The starting design was an 81-residue minibinder against dihydrofolate reductase from Actinomycetes. Every structure and binding outcome described here was computed, and none was measured.

Target sequence: MSVGLIWAQTLDGVIGADSTIPWRLPEDLAHFKATTLGHPVVMGRRTWDSLPPRFRPLPGRRNIVLTRDASWTADGAERAASLSGALASAPDAWVIGGGEIYRAAMEFAARLSVTEIDVQVTGDTYAPALDGGWRVAEEGDWLTSVSGLRYRMLEYVRSV

Starting design: SKKWERIKMEIIKVEVPYKGEKIPVTVVLMFDPDDTSGTLDVMIYVDNPKLYDDEGFLDAAEKVLEDKLGVKIKQLAAPKR

The two are predicted to dock like this:
Amino acid sequence: MSVGLIWAQTLDGVIGADSTIPWRLPEDLAHFKATTLGHPVVMGRRTWDSLPPRFRPLPGRRNIVLTRDASWTADGAERAASLSGALASAPDAWVIGGGEIYRAAMEFAARLSVTEIDVQVTGDTYAPALDGGWRVAEEGDWLTSVSGLRYRMLEYVRSV
Amino acid sequence: SKKWERIKMEIIKVEVPYKGEKIPVTVVLMFDPDDTSGTLDVMIYVDNPKLYDDEGFLDAAEKVLEDKLGVKIKQLAAPKR
């Protein structure tokens, strides 16, 4: 059983801004679904709120939302009060954001799915730092999106 | 072999007539060769993010896609905002 984190970032490590996704990359959306389908997904409340109502919960996956608000409920979501509790109930989960949740989840993660995007964007949210405990297990080729952006998919595993 | 390499992805562009305009929509089709349900998962991408909250537009888009593809759409999905 292994917990994974999945995100897309610029080469400089930007994963988002408070109000918008700073890039448009349809191929990453397809990759995200292909990677997470059939696994529980764990997210912060802000990430849940960012999904338009018609598009949540993410289909084919248990949707687990981290919030300290004990009264919070949403159709199709399970509330978790803590990350450790969520991951104990979902040991094969993908953590899908946001930035604070990624940082807290790094100590539990055995794998990372990272999309790198060759774009310059000013952002306020950054990917967690990767220390020497991670190695690239798979490095995809650079591809060109229908949007014109250059991107690649990387998989990381814990160093042996 | 990797699980996601078995899922085939096709990207198409369609125009959705809505409120007197033709709205360009980028469509991501995901084909799982092991899926026998006769339905298709579809993700859409539009330039105006307000359309993701517009149920009338989403209904129109779903109809255009079902007509074009000749299949029922299992789930219409969109990127996070």

The binder laid its strands across the target helix running from Pro26 to Ala34, using Met9, Val28, Met30 and Met43. Binder Tyr52, Leu58, Leu76 and Ala78 gathered around Phe55 in a target loop, while binder Glu55, Asp59 and Glu62 formed salt bridges with target Arg54.

## Trial 1: p.Tyr52Lys

With p.Tyr52Lys, predicted binding was far weaker than for the starting design, which remained the parent. Tyr52, in the binder's first helix, had rested against target Pro52 and Phe55. The variant could not be placed reliably, probably because a flexible, charged lysine is a poor substitute for a ring on this nonpolar patch.

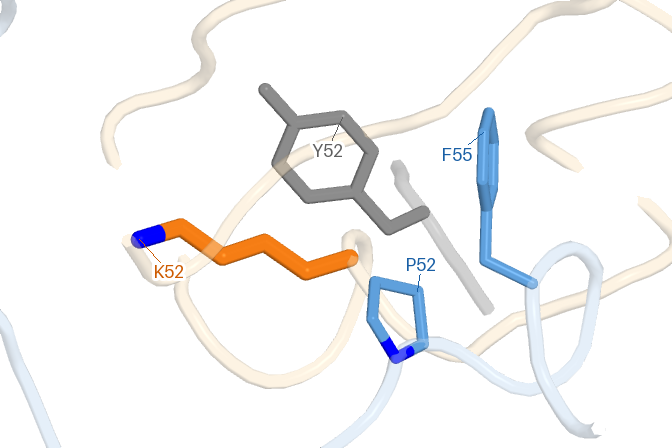
Binder p.Tyr52Lys beside target Pro52 and Phe55, with the old side chain gray, the new one orange and target residues blue. In every panel, a dashed line is a polar contact in that particular model; the text follows the consensus of the predictions, so the two can differ.

## Trial 2: p.Asp59Lys

Computed binding went down with p.Asp59Lys. Asp59, in the binder's second helix, had paired with target Arg54, and the variant had no dependable binding position. Reversing the charge likely turned attraction into repulsion.

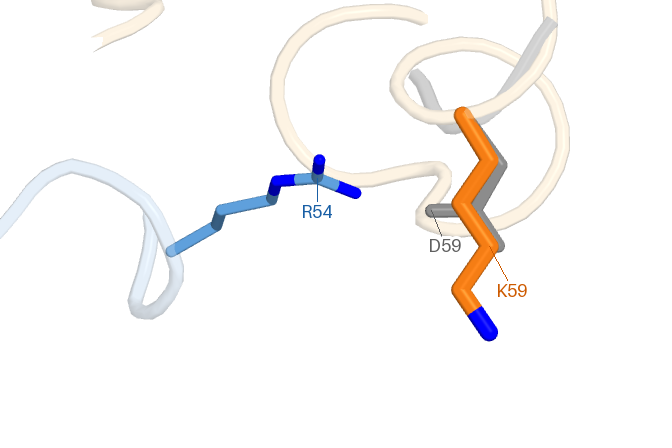
Binder p.Asp59Lys near target Arg54, with the variant overlaid on the parent's pose.

## Trial 3: p.Met43Arg

The p.Met43Arg variant came out far behind in the prediction. From the binder's third strand, Met43 had touched target Leu29, Ala30 and Lys33. No convincing complex emerged with arginine, suggesting that this largely nonpolar contact could not accommodate a charge.

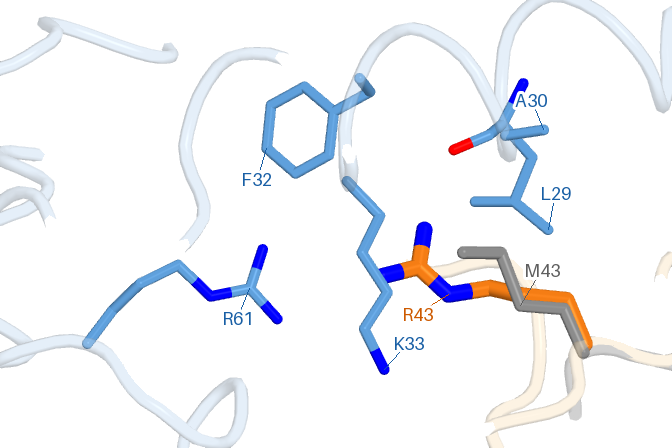
Binder p.Met43Arg overlaid on the parent's pose, near target Leu29, Ala30 and Lys33.

## Trial 4: p.Ile11Lys

Predicted binding was stronger with p.Ile11Lys, and this variant became the parent. Ile11, in the binder's first strand, had leaned on target Glu27 and Val146. Lysine instead donated a hydrogen bond to the Val146 backbone, which may explain the gain. The binder also shifted, bringing its Met30 against target Pro26 and breaking its Asp47 salt bridge to target Arg24.

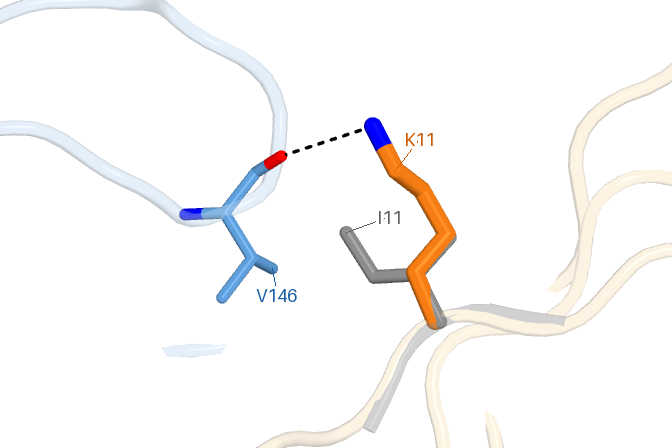
Binder p.Ile11Lys beside target Val146, with the old binder overlaid on the new pose.

## Trial 5: p.Met9Phe

Computed binding went up with p.Met9Phe, which was kept. In the parent, this first-strand methionine touched target Pro26, Glu27 and Val146. Phenylalanine retained the first two, and its flat face plausibly suited the proline ring. Elsewhere, a hydrogen bond to the target Arg24 backbone passed from binder Tyr45 to the backbone of binder Pro79.

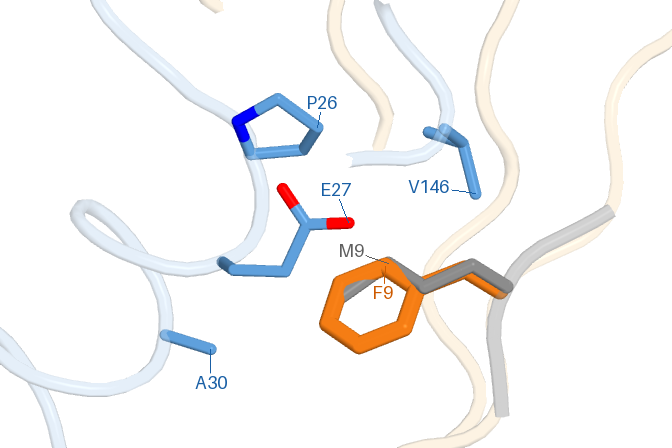
Binder p.Met9Phe with target Pro26, Glu27, Ala30 and Val146.

## Trial 6: p.Phe9Ile

The mutation p.Phe9Ile made predicted binding much weaker, so phenylalanine stayed. Without the ring against target Pro26 and Glu27, the binder's placement became uncertain. Isoleucine is also hydrophobic, so its shorter, branched shape was the likely problem.

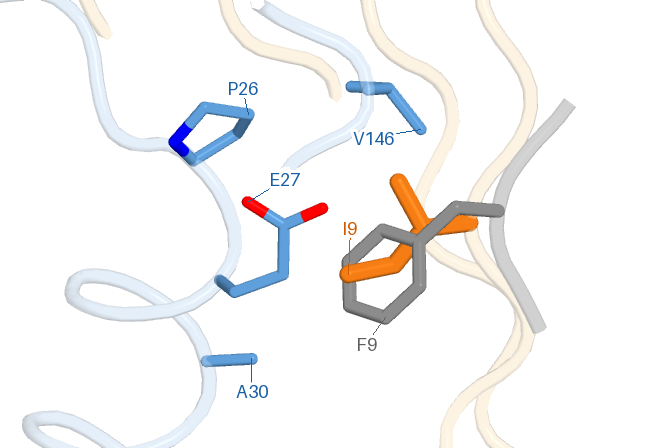
Binder p.Phe9Ile with target Pro26, Glu27, Ala30 and Val146.

## Trial 7: p.Ala77Gly

The prediction put p.Ala77Gly behind the parent. Ala77, in the binder's fourth strand, had only grazed target Leu29, and glycine just brushed target Phe55. The binder moved, and its Met30 lost target Leu29 and Ala30. Glycine may have loosened the strand, though the faint local contacts explain little.

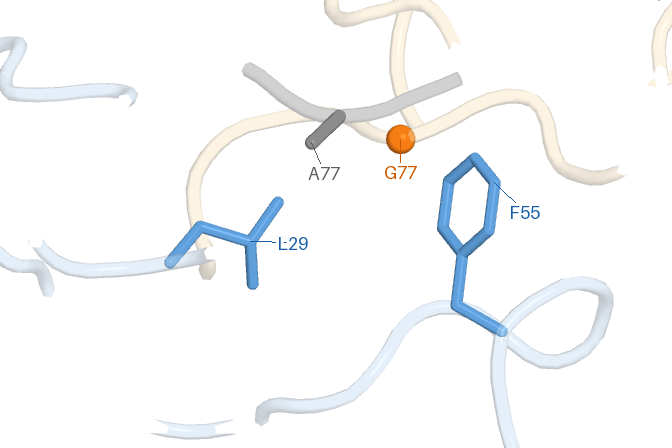
Binder p.Ala77Gly near target Leu29 and Phe55.

## Trial 8: p.Ile7Tyr

Computed binding was essentially unchanged by p.Ile7Tyr, which was not carried forward. Either side chain reached target Ala30 from this binder loop. The larger ring found no new partner, and gains and losses elsewhere apparently balanced.

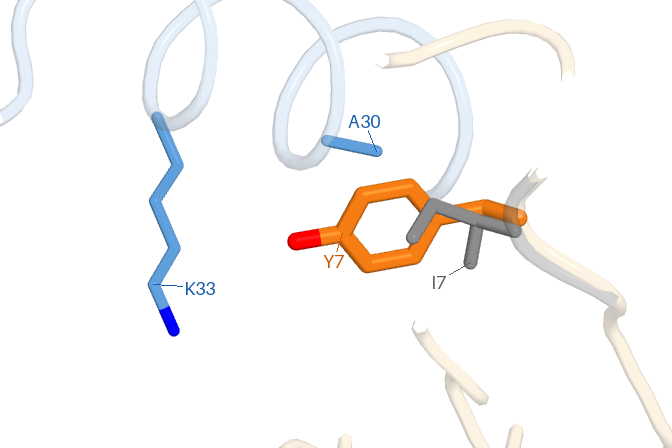
Binder p.Ile7Tyr near target Ala30 and Lys33.

## Trial 9: p.Met43Asp

With p.Met43Asp, computed binding went down sharply. The parent's Met43 now lay against target Leu25, Pro26 and Leu29, whereas the aspartate variant had no reliable pose. Both charge signs had fared badly here, pointing to the cost of burying a charge.

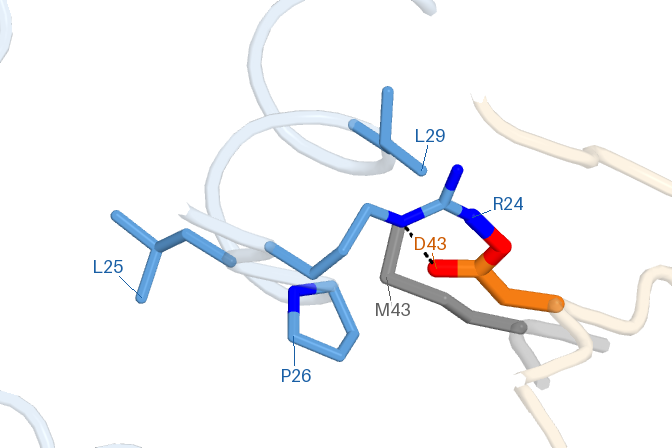
Binder p.Met43Asp with target Arg24, Leu25, Pro26 and Leu29.

## Trial 10: p.Met43Ile

The p.Met43Ile variant came out ahead in the prediction and became the parent. Isoleucine held target Pro26 and Leu29 while giving up Leu25. Its compact, nonpolar side chain suits a strand and may have fitted more snugly. The pose also shifted, adding a hydrogen bond between the binder's Val46 backbone and target Arg24.

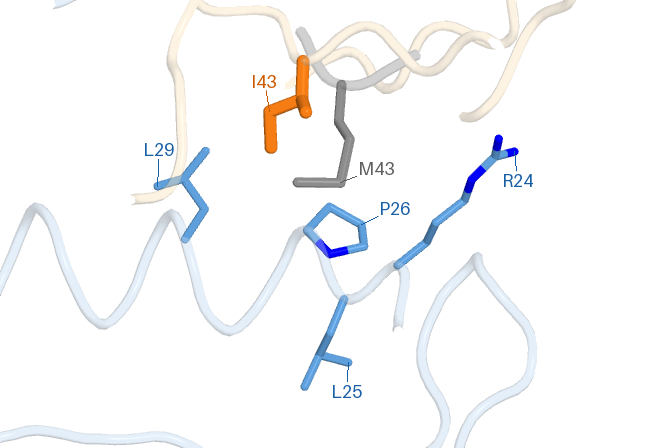
Binder p.Met43Ile with target Arg24, Leu25, Pro26 and Leu29.

## Trial 11: p.Glu55Lys/p.Asp59Glu/p.Lys80Gln

Together, p.Glu55Lys/p.Asp59Glu/p.Lys80Gln gave weaker predicted binding and were dropped. Binder positions 55 and 59, in the second helix, both lost their salt bridges to target Arg54, although 59 remained acidic. In the binder's tail, Lys80 had touched target Thr20 and Ser50, with a backbone hydrogen bond to the latter; glutamine met Leu51 and Pro52 instead. The lost polar contacts may have mattered, but no single mutation can be blamed.

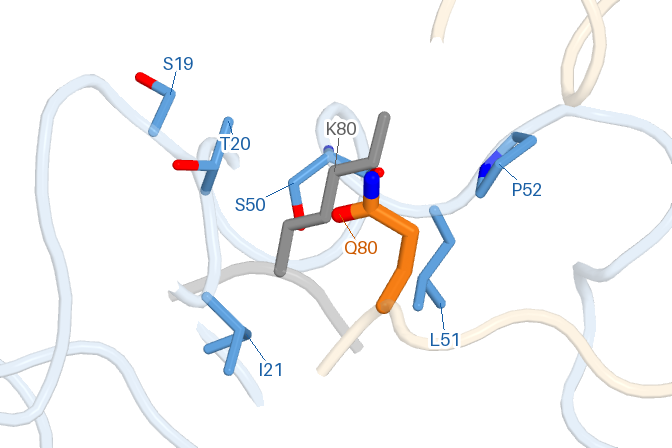
Binder p.Lys80Gln with target Thr20, Ser50, Leu51 and Pro52.

## Trial 12: p.Ala77Met

Predicted binding grew stronger with p.Ala77Met, which was retained. In this parent, Ala77 sat against target Pro52 and Phe55. Methionine reached target Leu29 instead, while binder Tyr52 took up Pro52 and Phe55. The longer nonpolar side chain probably allowed fuller packing across the target's helix and loop.

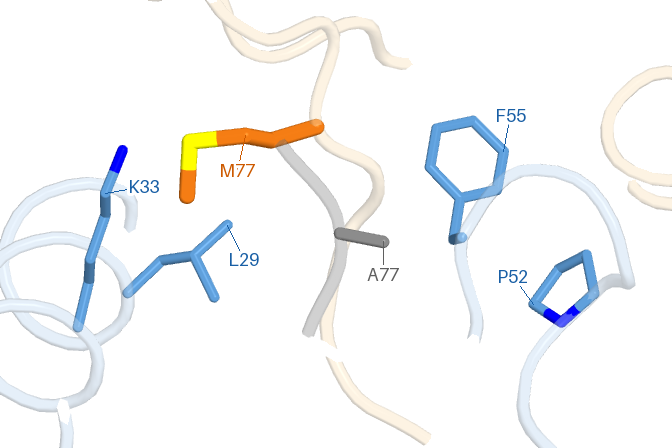
Binder p.Ala77Met with target Leu29, Lys33, Pro52 and Phe55.

## Trial 13: p.Thr26Asp/p.Ala78Met/p.Lys80Ala

Computed binding went up with p.Thr26Asp/p.Ala78Met/p.Lys80Ala, and all three entered the parent. On the binder's second strand, Asp26 turned a marginal contact with target Arg24 into a salt bridge. In the tail, Met78 added target Pro52 to the existing Phe55 contact. Binder Lys80 had by now paired with target Asp28 and nestled against Ile21, Leu29 and Phe32, whereas alanine made only glancing contacts. The gains presumably outweighed that loss, but their separate contributions are unknown.

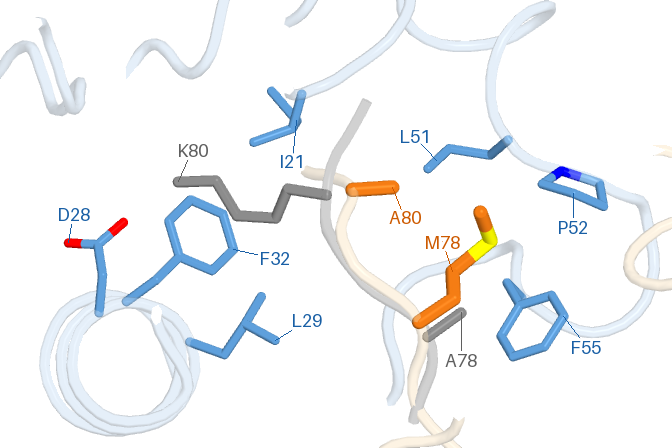
Binder p.Ala78Met/p.Lys80Ala with target Ile21, Asp28, Phe32, Pro52 and Phe55.

## Trial 14: p.Phe9Val/p.Leu76Lys/p.Arg81Val

The combination p.Phe9Val/p.Leu76Lys/p.Arg81Val fell behind the parent in the prediction. Binder position 9 lost target Pro26 and Ala30, and fourth-strand position 76 moved from target Phe55 to Leu29. The binder's terminal residue traded target Trp7, Phe32 and an Asp28 salt bridge for Ile15 and Tyr102. The result agreed with a preference for a ring at position 9, but three mutations and a shifted pose left the cause open.

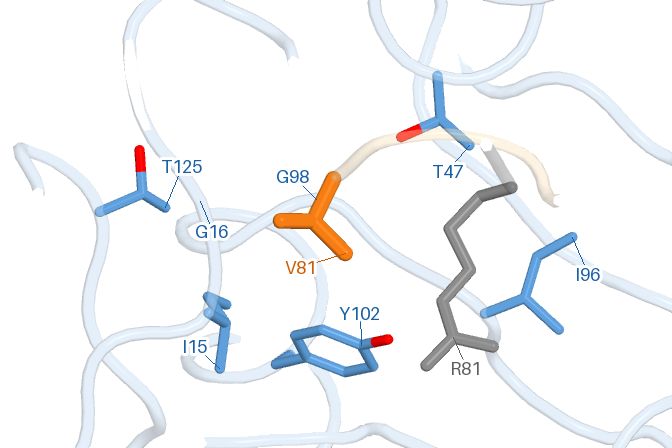
Binder p.Arg81Val near target Ile15 and Tyr102, with the old binder overlaid on the new pose.

## Trial 15: p.Phe9Tyr/p.Asp53Glu/p.Glu55Lys

With p.Phe9Tyr/p.Asp53Glu/p.Glu55Lys, predicted binding stayed about level, and the parent was kept. Binder Tyr9 preserved the contacts with target Pro26, Glu27 and Val146, though not Ala30. First-helix position 53 still touched target Pro52, while binder position 55 lost target Arg54. That salt bridge may be dispensable, unless the other mutations compensated.

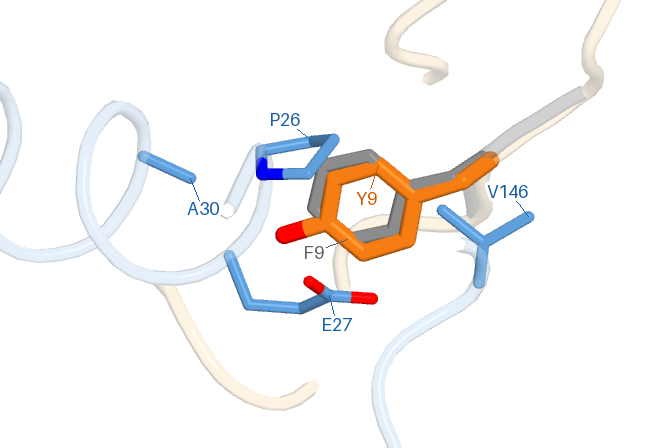
Binder p.Phe9Tyr with target Pro26, Glu27, Ala30 and Val146.

## The resulting design and the target's preferences

The best design came from trial 13 and was far ahead of the start in predicted binding. It carried p.Met9Phe/p.Ile11Lys/p.Thr26Asp/p.Met43Ile/p.Ala77Met/p.Ala78Met/p.Lys80Ala.

Final design: SKKWERIKFEKIKVEVPYKGEKIPVDVVLMFDPDDTSGTLDVIIYVDNPKLYDDEGFLDAAEKVLEDKLGVKIKQLMMPAR

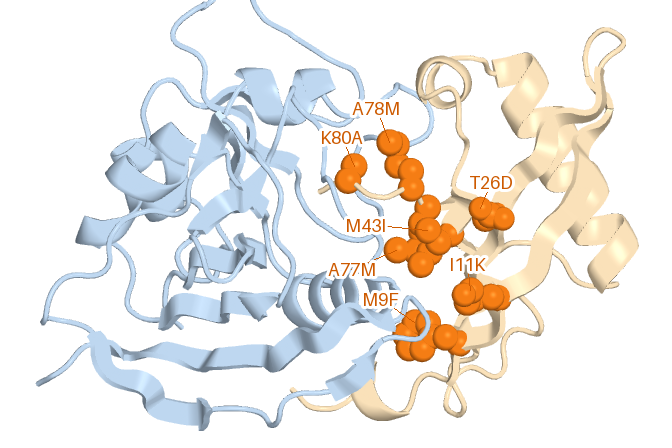
The final complex, with the target pale blue, the binder pale orange and side chains that differ from the start as orange spheres.

The predictions favored nonpolar cover over two target patches. Against the helix bearing Pro26 and Leu29, they preferred an aromatic ring at binder position 9, isoleucine at 43 and methionine at 77. Against target Pro52 and Phe55, they favored keeping binder Tyr52, accompanied in the best design by Leu58, Leu76 and Met78.

Around these patches, the predictions favored binder Lys11 at the target Val146 backbone and binder Asp59 facing target Arg54. Binder Asp26, opposite target Arg24, was supported only in combination, as was Met78. The binder changes to avoid, on this computed evidence, were a charge at 43, lysine at 52 or 59, a short branched side chain at 9 and glycine at 77.